The target is an outer membrane protein beta-barrel domain-containing protein from Flavobacterium, possibly just one domain of it: MKKIFFTLLVFGCLSTSITYSQSKKHVYILEYSVGLGTDFIDNASFRGIGFEYRNMIKPNIGVGVGFGYNFFYEEKDYDTYTNGNESFSGKQFRYLHNIPMIVAGDYYFKPNEKINPFVGFGIGGNYIFKRTEMGVFLIDDEAFQFAMRPEVGAIFQAGPNANISFTAKYLIGTDADDIDAVNYFALNIGYVF

The starting design is a 63-residue minibinder: RRRRIRVRLPDPDDKNKYLRIDIYFDDDGDIKVEVESKGSFFSERLILLLVRIAIRIVKIIFR

The predicted pose of the binder on its target:
Amino acid sequence: MKKIFFTLLVFGCLSTSITYSQSKKHVYILEYSVGLGTDFIDNASFRGIGFEYRNMIKPNIGVGVGFGYNFFYEEKDYDTYTNGNESFSGKQFRYLHNIPMIVAGDYYFKPNEKINPFVGFGIGGNYIFKRTEMGVFLIDDEAFQFAMRPEVGAIFQAGPNANISFTAKYLIGTDADDIDAVNYFALNIGYVF
Amino acid sequence: RRRRIRVRLPDPDDKNKYLRIDIYFDDDGDIKVEVESKGSFFSERLILLLVRIAIRIVKIIFR
Repeated sequence: MKKIFFTLLVFGCLSTSITYSQSKKHVYILEYSVGLGTDFIDNASFRGIGFEYRNMIKPNIGVGVGFGYNFFYEEKDYDTYTNGNESFSGKQFRYLHNIPMIVAGDYYFKPNEKINPFVGFGIGGNYIFKRTEMGVFLIDDEAFQFAMRPEVGAIFQAGPNANISFTAKYLIGTDADDIDAVNYFALNIGYVF
Repeated sequence: RRRRIRVRLPDPDDKNKYLRIDIYFDDDGDIKVEVESKGSFFSERLILLLVRIAIRIVKIIFR
């Protein structure tokens, strides 16, 4: 069992090397992600990671999957909240966790060149966990939302065997249920294997 | 979608003593209340009052 999985992993790595020498078939990207523009939290996020896989069905076309994590945090100033004759005052702490799970397709304009721009679009889901703290009260909301993710970027050949990606992604939530959709802009830098 | 409201009242003199009330709302509209008390004694009437207050405050602040 372990020998079979280890052999397949090693063969996959060798195939990737051979494919890279002639043409890339399997592309893996590990990303650092900066997020911004949610409605729930005004602050930008500097706590984000991502992973993208693409099967290059043609030199110009990749299809695959992507996974991410972006964490947003905000400390809101002391304020008073009123509803009719009732009011409550305090300071809020807001936490937002996002885990997108996306199936995506990309078109690469200049395969095998030093700078390879691309555009893409993905669909999937986003797991959302929101937490709000105010005094002794703590509110947790958890949801899954259908998501779309247009993207644009480029892959740069930084050295003979070193490729770097820069990708702008926009995550669009489309859930019409009781919880507001989460949308945010992500700027990603990644290492391409 | 799941929502949880938590009220946590720590003992100011002992961090190991507290009252925690968890109020869970599920998709079907069912409400579950969990109470955990460590080293503190609270009446059922007080706990029910705190639950009502917590739900009302959430409606004021977070809707």

The site lies mostly on the target's strands. The binder's first strand runs alongside target residues V136 to E142, pairing backbone to backbone through R2, R4, R6 and R8, while arginine side chains meet the acidic D140, D141 and E142. The binder's helix, from A54 to F62, covers a largely hydrophobic patch that includes the target's Y81, F88, M134, F137 and I139. All structures and binding effects here come from building and scoring modelled interfaces, and none is measured.

Here's what R4Y does to this binder: it lowers predicted affinity. The binder's R4 pairs its backbone with the target's D140 and forms a salt bridge to the same residue, despite sitting near the positive R131. Tyrosine would remove that repulsion, but it also gives up the salt bridge, and the variant has no reliable pose. The attraction to D140 seems to be worth more than relief from R131.

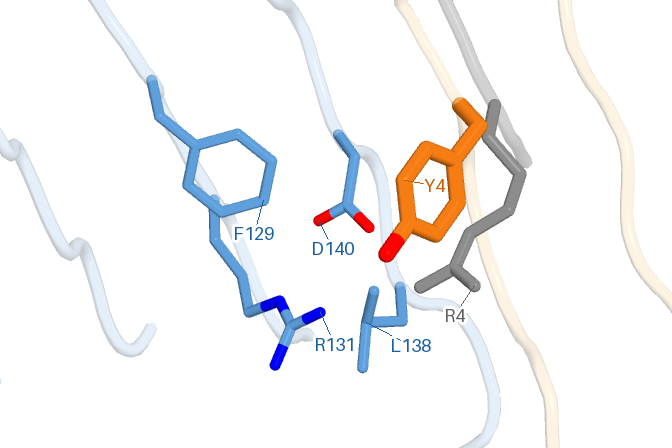
R4Y laid onto the earlier pose near target residues R131 and D140, with the old side chain in gray, the new one in orange and the target's residues in blue. Dashes in these pictures mark polar contacts in a single prediction; some don't hold up in repeat predictions, and the text doesn't count them.

The predicted effect of I5Y, judged against the running best, is a reduction in binding. I5 sits on the binder's first strand and rests against the target's I139, one branched hydrocarbon on another. With tyrosine there, the binder cannot be placed with confidence. A large ring with a polar tip may fit this spot poorly.

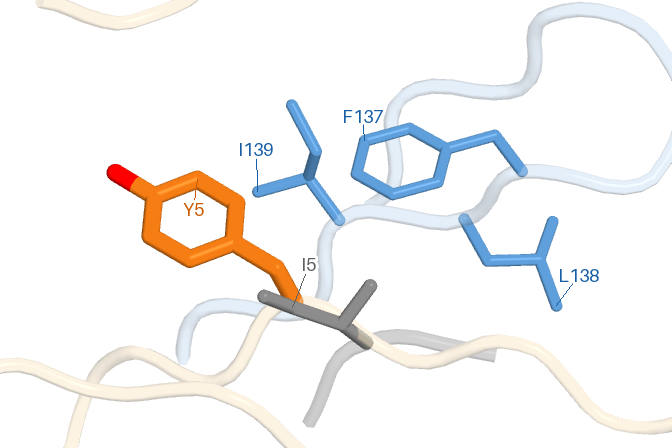
I5Y beside target residues F137, L138 and I139.

R2H+I5Y+V7M is predicted to bind more loosely than the running best. This candidate repeats the tyrosine at position 5, removes the arginine that forms a salt bridge with the target's E142, and puts a flexible methionine where V7 touches the target's V136 and F137. No dependable pose emerges. Since I5Y is unfavorable alone, we learn little about the other two edits.

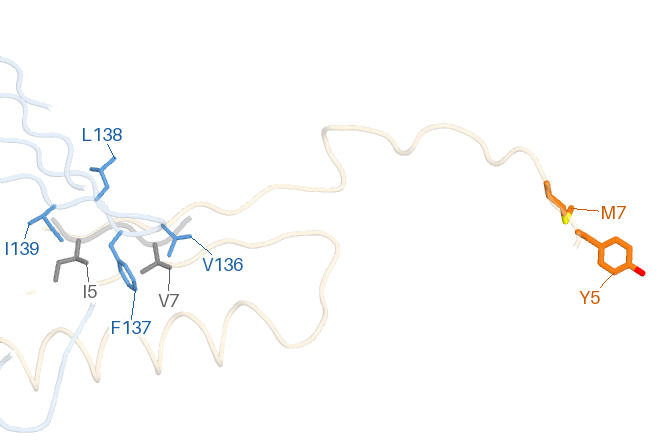
V7M and I5Y laid onto the earlier pose, with target residues V136 to I139.

I57V, in the binder's helix, is predicted to strengthen binding. Valine is one carbon smaller than isoleucine, yet it keeps the same contacts with the target's F88 and F137. Elsewhere, the binder's R1 gains a contact with D141. A shorter side chain may let the helix settle more comfortably against the aromatic rings, though the contacts alone don't establish that. I57V is carried forward as the new running best.

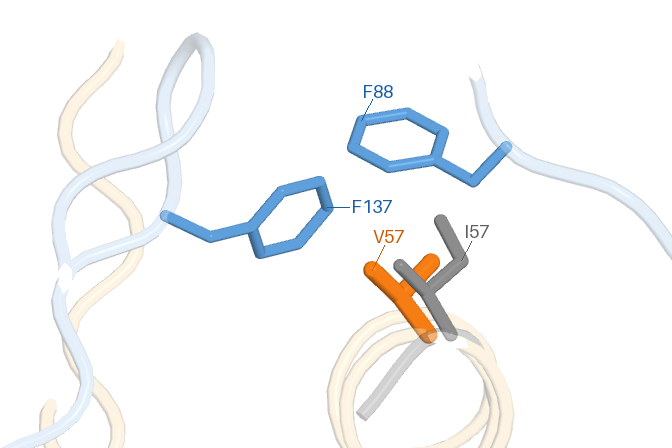
I57V next to target residues F88 and F137.

Here's my read on R2V+V7T+F62H: a large loss in predicted affinity. Valine removes the positive charge beside the target's E142. Threonine puts a hydroxyl where V7 meets F137, and histidine brings a polar ring to the helix position that touches T132 and I139. Making hydrophobic contacts more polar is a plausible cost, but the pose is uncertain and no single edit can be blamed.

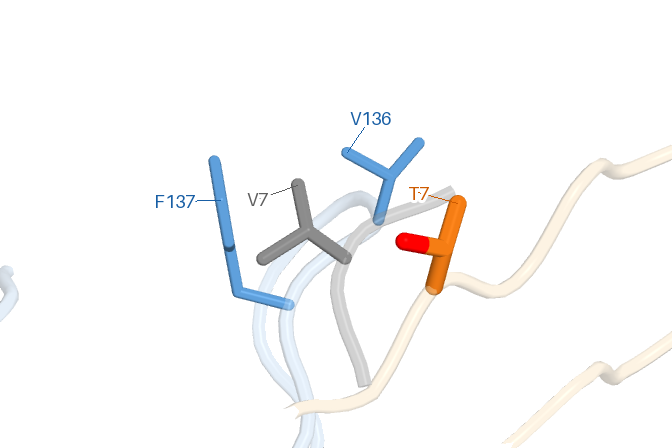
V7T with target residues V136 and F137.

R4Y+I5L+V57Y sharply lowers predicted affinity. It again sacrifices the salt bridge to the target's D140, changes the branching of the side chain on I139, and sets a bulky ring where valine meets F88 and F137. Crowding at position 57 would be consistent with the gain from shrinking it. Without a trustworthy pose, and with R4Y in the mix, that remains a guess.

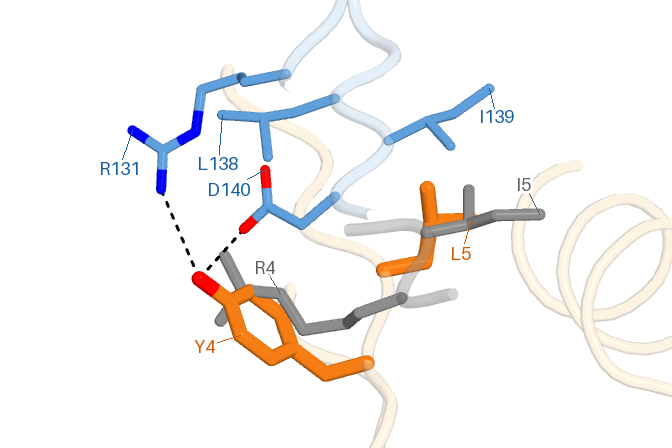
R4Y and I5L near target residues R131, L138, I139 and D140.

Against the running best, the computed effect of R3K+I5G+R6K is a steep reduction in binding. The binder's R3 touches I139 and forms a salt bridge with D141, while R6 pairs its backbone with L138. Lysine preserves the charge at both positions, but glycine erases the side chain on I139 and tends to destabilize strands. The model finds no convincing placement. I suspect the glycine, although the lysines are not tested separately.

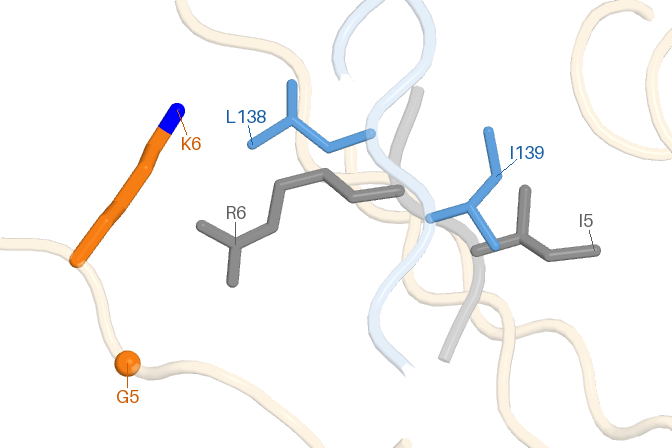
R6K and I5G laid onto the earlier pose, beside target residues L138 and I139.

With F62W, the binder is predicted to be looser than the running best. Near the end of the helix, F62 lies against the target's T132 and I139. Tryptophan leaves both, touching D141 and hydrogen bonding to it instead. The binder's R1 shifts toward A143 and I179, losing its contact with D141 and its hydrogen bond to the D178 backbone, and R3 comes off I139. The larger ring appears to win its new bond by disturbing its neighbors.

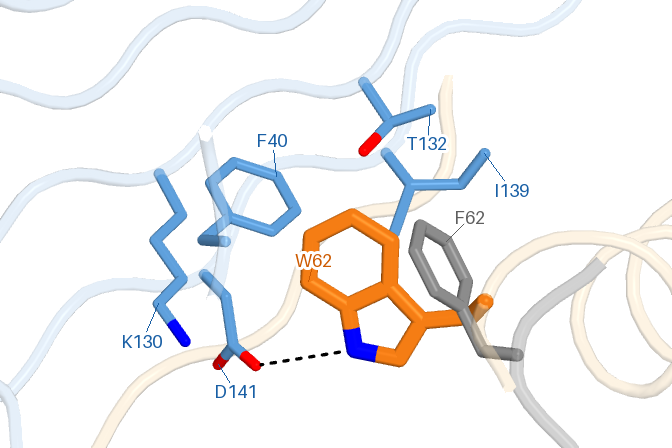
F62W among target residues including T132, I139 and D141.

R2L, on the binder's first strand, is expected to weaken binding greatly. In the running best, R2 pairs with the target's E142 through the backbone, which leucine could in principle do too. Even so, the variant has no well-defined pose. The starting model also shows a salt bridge between these residues, so the likely problem is replacing a positive side chain with a greasy one beside an acid.

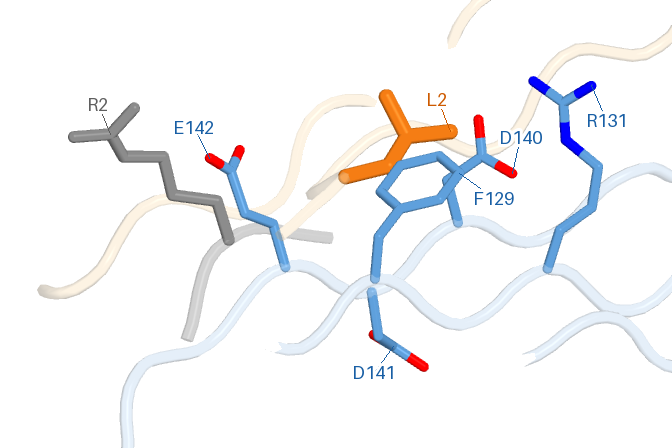
R2L laid onto the earlier pose, near target residues R131, D140, D141 and E142.

My read on A54G is a large drop in computed affinity. The methyl group of A54 points from the binder's helix onto the target's F137. Glycine removes it and also makes a helix less stable, and the binding pose becomes unreliable. Either effect could be responsible, so even a tiny side chain may be doing real work.

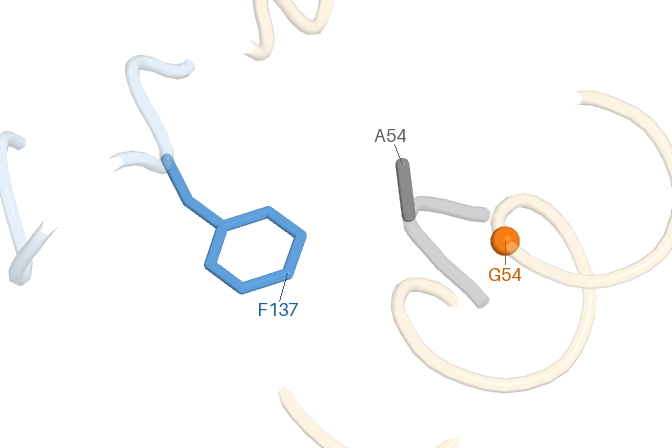
A54G beside target residue F137.

Here's what K59H+F62M+R63S does: it cuts predicted affinity substantially. All three edits fall at the binder's C-terminal end, where K59 only grazes the target's N83, R63 lies against it, and F62 meets T132 and I139. The candidate gives up two positive charges along with the ring, and cannot be positioned reliably. The old contacts don't reveal which change matters most.

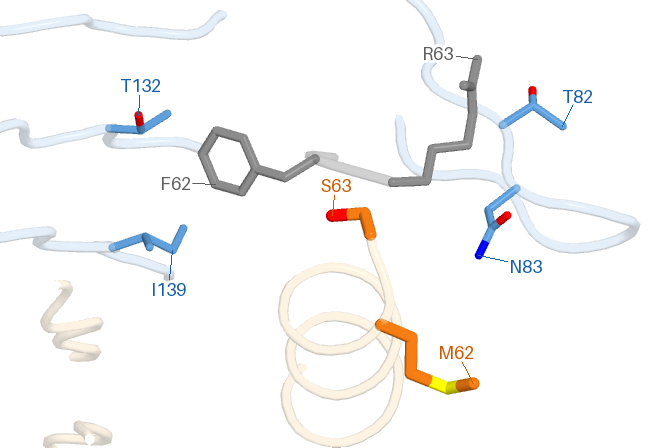
F62M and R63S laid onto the earlier pose, with target residues T82, N83, T132 and I139.

The predicted effect of F62A is an improvement over the running best. Alanine lets go of the target's T132 but still touches I139. The binder's neighboring I61 now reaches I139 too, and its backbone forms a hydrogen bond to Q92. Together with the tryptophan result, this suggests that a large side chain at position 62 keeps the end of the helix from seating well. F62A joins I57V in the running best.

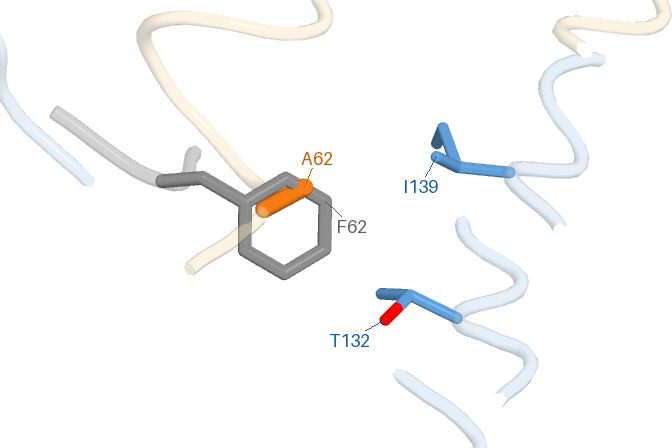
F62A with target residues T132 and I139.

N16S is predicted to bind on par with the running best. Position 16 is in a binder loop, and neither asparagine nor serine makes lasting contact with the target. Exchanging small polar residues away from the interface would be expected to matter little, and the edit is not kept.

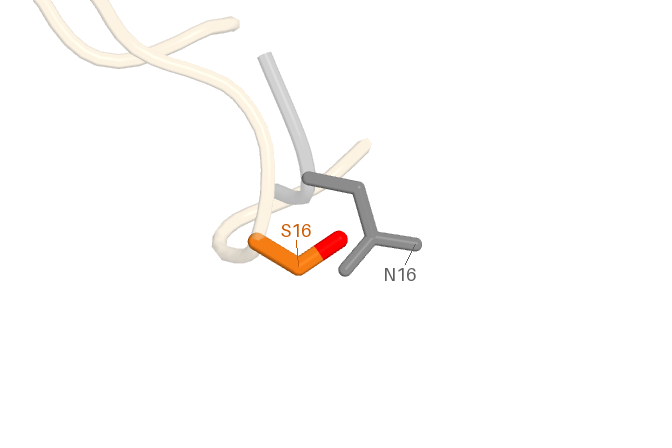
N16S, with no target residue close enough to be drawn.

R4E+R56L+R63F strongly weakens predicted binding. Glutamate at position 4 could suit the target's R131, but it puts a negative charge against D140. Leucine removes the binder's salt bridge from R56 to E86. Phenylalanine replaces R63, which in this model hydrogen bonds to the target's D39 backbone and sits near the like-charged R94. No credible pose remains, plausibly because several polar anchors disappear together.

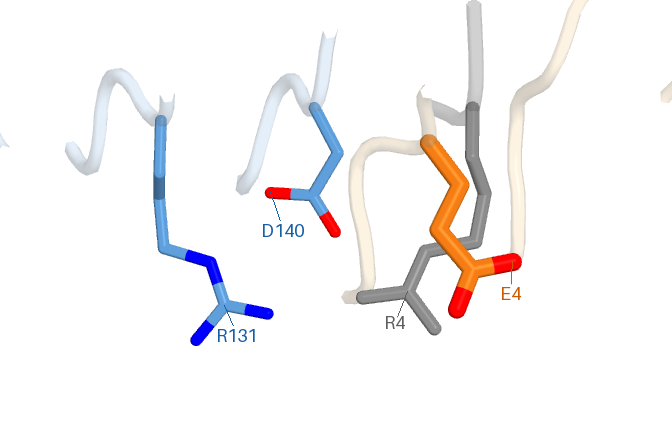
R4E laid onto the earlier pose, with target residues R131 and D140.

For K15P+F25L+F41S, my read is no real difference in predicted affinity. Positions 15 and 41 are in binder loops and 25 is on the second strand, and none has a persistent target contact before or after. Even these substantial changes in chemistry seem to be tolerated away from the site. The running best stays as it is.

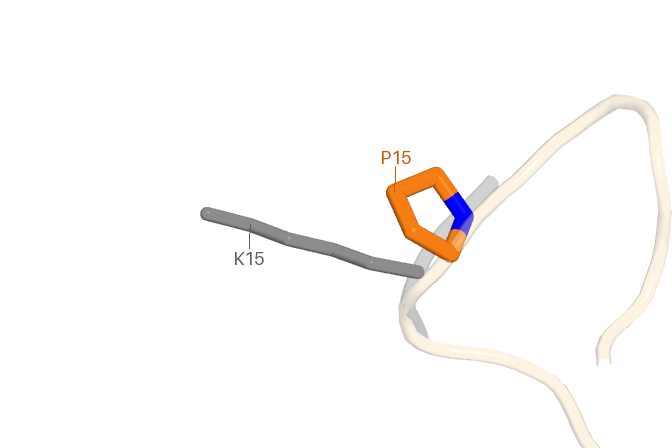
K15P, with no target residue near enough to be shown.

L46A+L48E+V58A raises predicted affinity. All three lie in the binder's helix, but only position 58 is in steady contact with the target, and alanine keeps valine's contact with I139. The binder's I5 regains its hold on I139, and I61 picks up Y81 and T132 while losing its backbone hydrogen bond to Q92. Trimming position 58 may allow a closer fit, though the other two edits could act through the helix itself, so the credit belongs to the set. All three are carried forward.

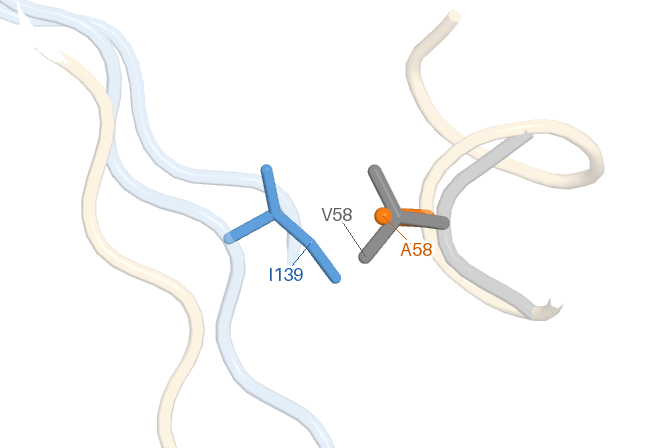
V58A next to target residue I139.

The modelled effect of R1H+I5R+R56V is a large reduction in binding. The binder's R1 lies among the acidic D141, D177 and D178, with a salt bridge to D141 and a hydrogen bond to the D178 backbone. Histidine is shorter and mostly neutral. Meanwhile, arginine at position 5 brings charge onto the hydrophobic I139, and valine at 56 cannot form the salt bridge to E86. Any of these could explain why the model settles on no clear pose.

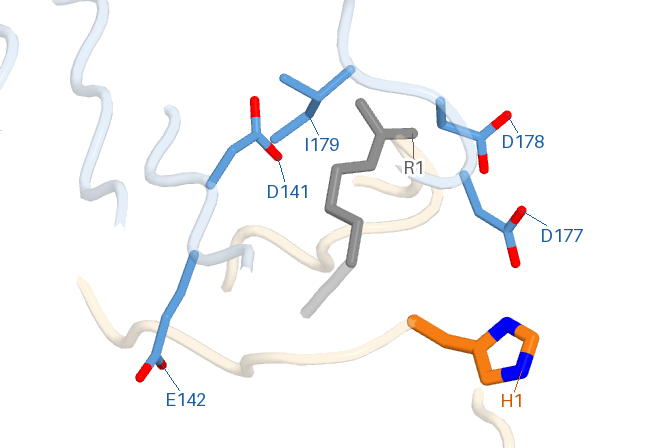
R1H laid onto the earlier pose, among target residues D141, E142, D177, D178 and I179.

R56L+A58M+I60L is expected to bind far more loosely than the running best. Leucine at 56 touches the target's E86 but loses the salt bridge, and methionine at 58 stays on I139 with much more bulk. Leucine at 60 keeps Y81, T82 and N83 but no longer reaches E86, S87 or F88. The binder's I53 gains F137, while I61 loses F88 and R1 loses packing against D141 and D178. The helix seems to sit differently, though the edits cannot be separated.

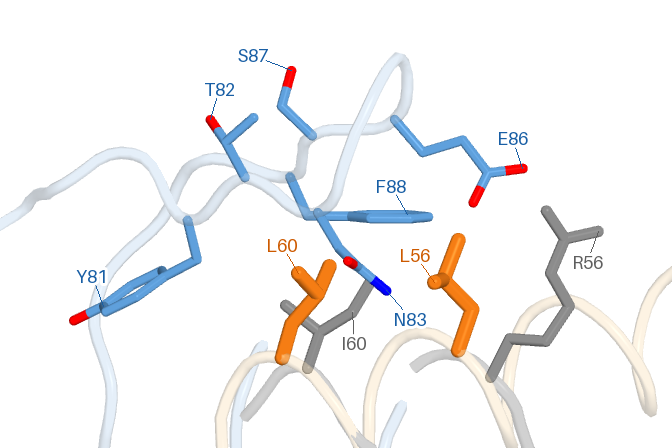
I60L and R56L with target residues Y81, T82, N83, E86, S87 and F88.

The best design overall carries L46A+L48E+I57V+V58A+F62A. It has a confidently modelled interface and is predicted to bind far better than the starting design.

Its sequence is: RRRRIRVRLPDPDDKNKYLRIDIYFDDDGDIKVEVESKGSFFSERAIELLVRIAIRVAKIIAR

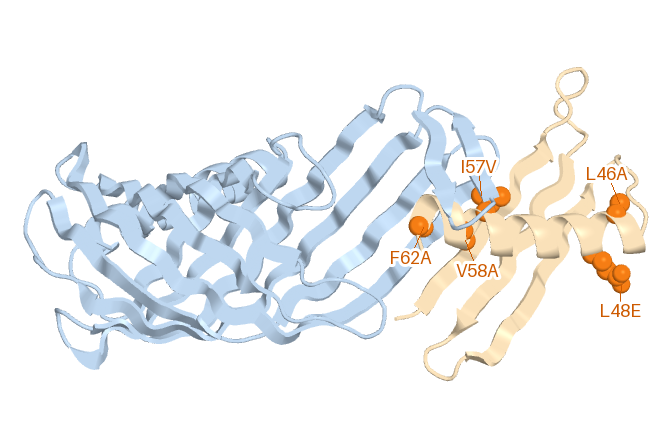
The whole final complex, with the target in pale blue, the binder in pale orange and the side chains that differ from the start as orange spheres.

The predictions favor a binder that pairs a strand with the target's V136 to E142 and carries arginines at positions 1 to 4, facing D140, D141, E142 and the loop around D177 and D178. The evidence is most direct for R2 and R4, where single uncharged replacements lower predicted affinity. Further along, they favor keeping the branched hydrophobic I5 on I139 and V7 on F137, and avoiding tyrosine at position 5.

On the helix, the predictions favor compact hydrophobic side chains: alanine at 54 on F137, valine at 57 against F88 and F137, and alanine at 58 and 62 on I139, with the support for 58 coming only from combined edits. I60 and I61 provide broad contact around Y81 and F88, and R56 supplies the salt bridge to E86. The things to avoid are large rings at position 62, glycine at 54, and probably the loss of positive charge opposite the target's acids. Positions 15, 16, 25 and 41 appear to leave room for variation.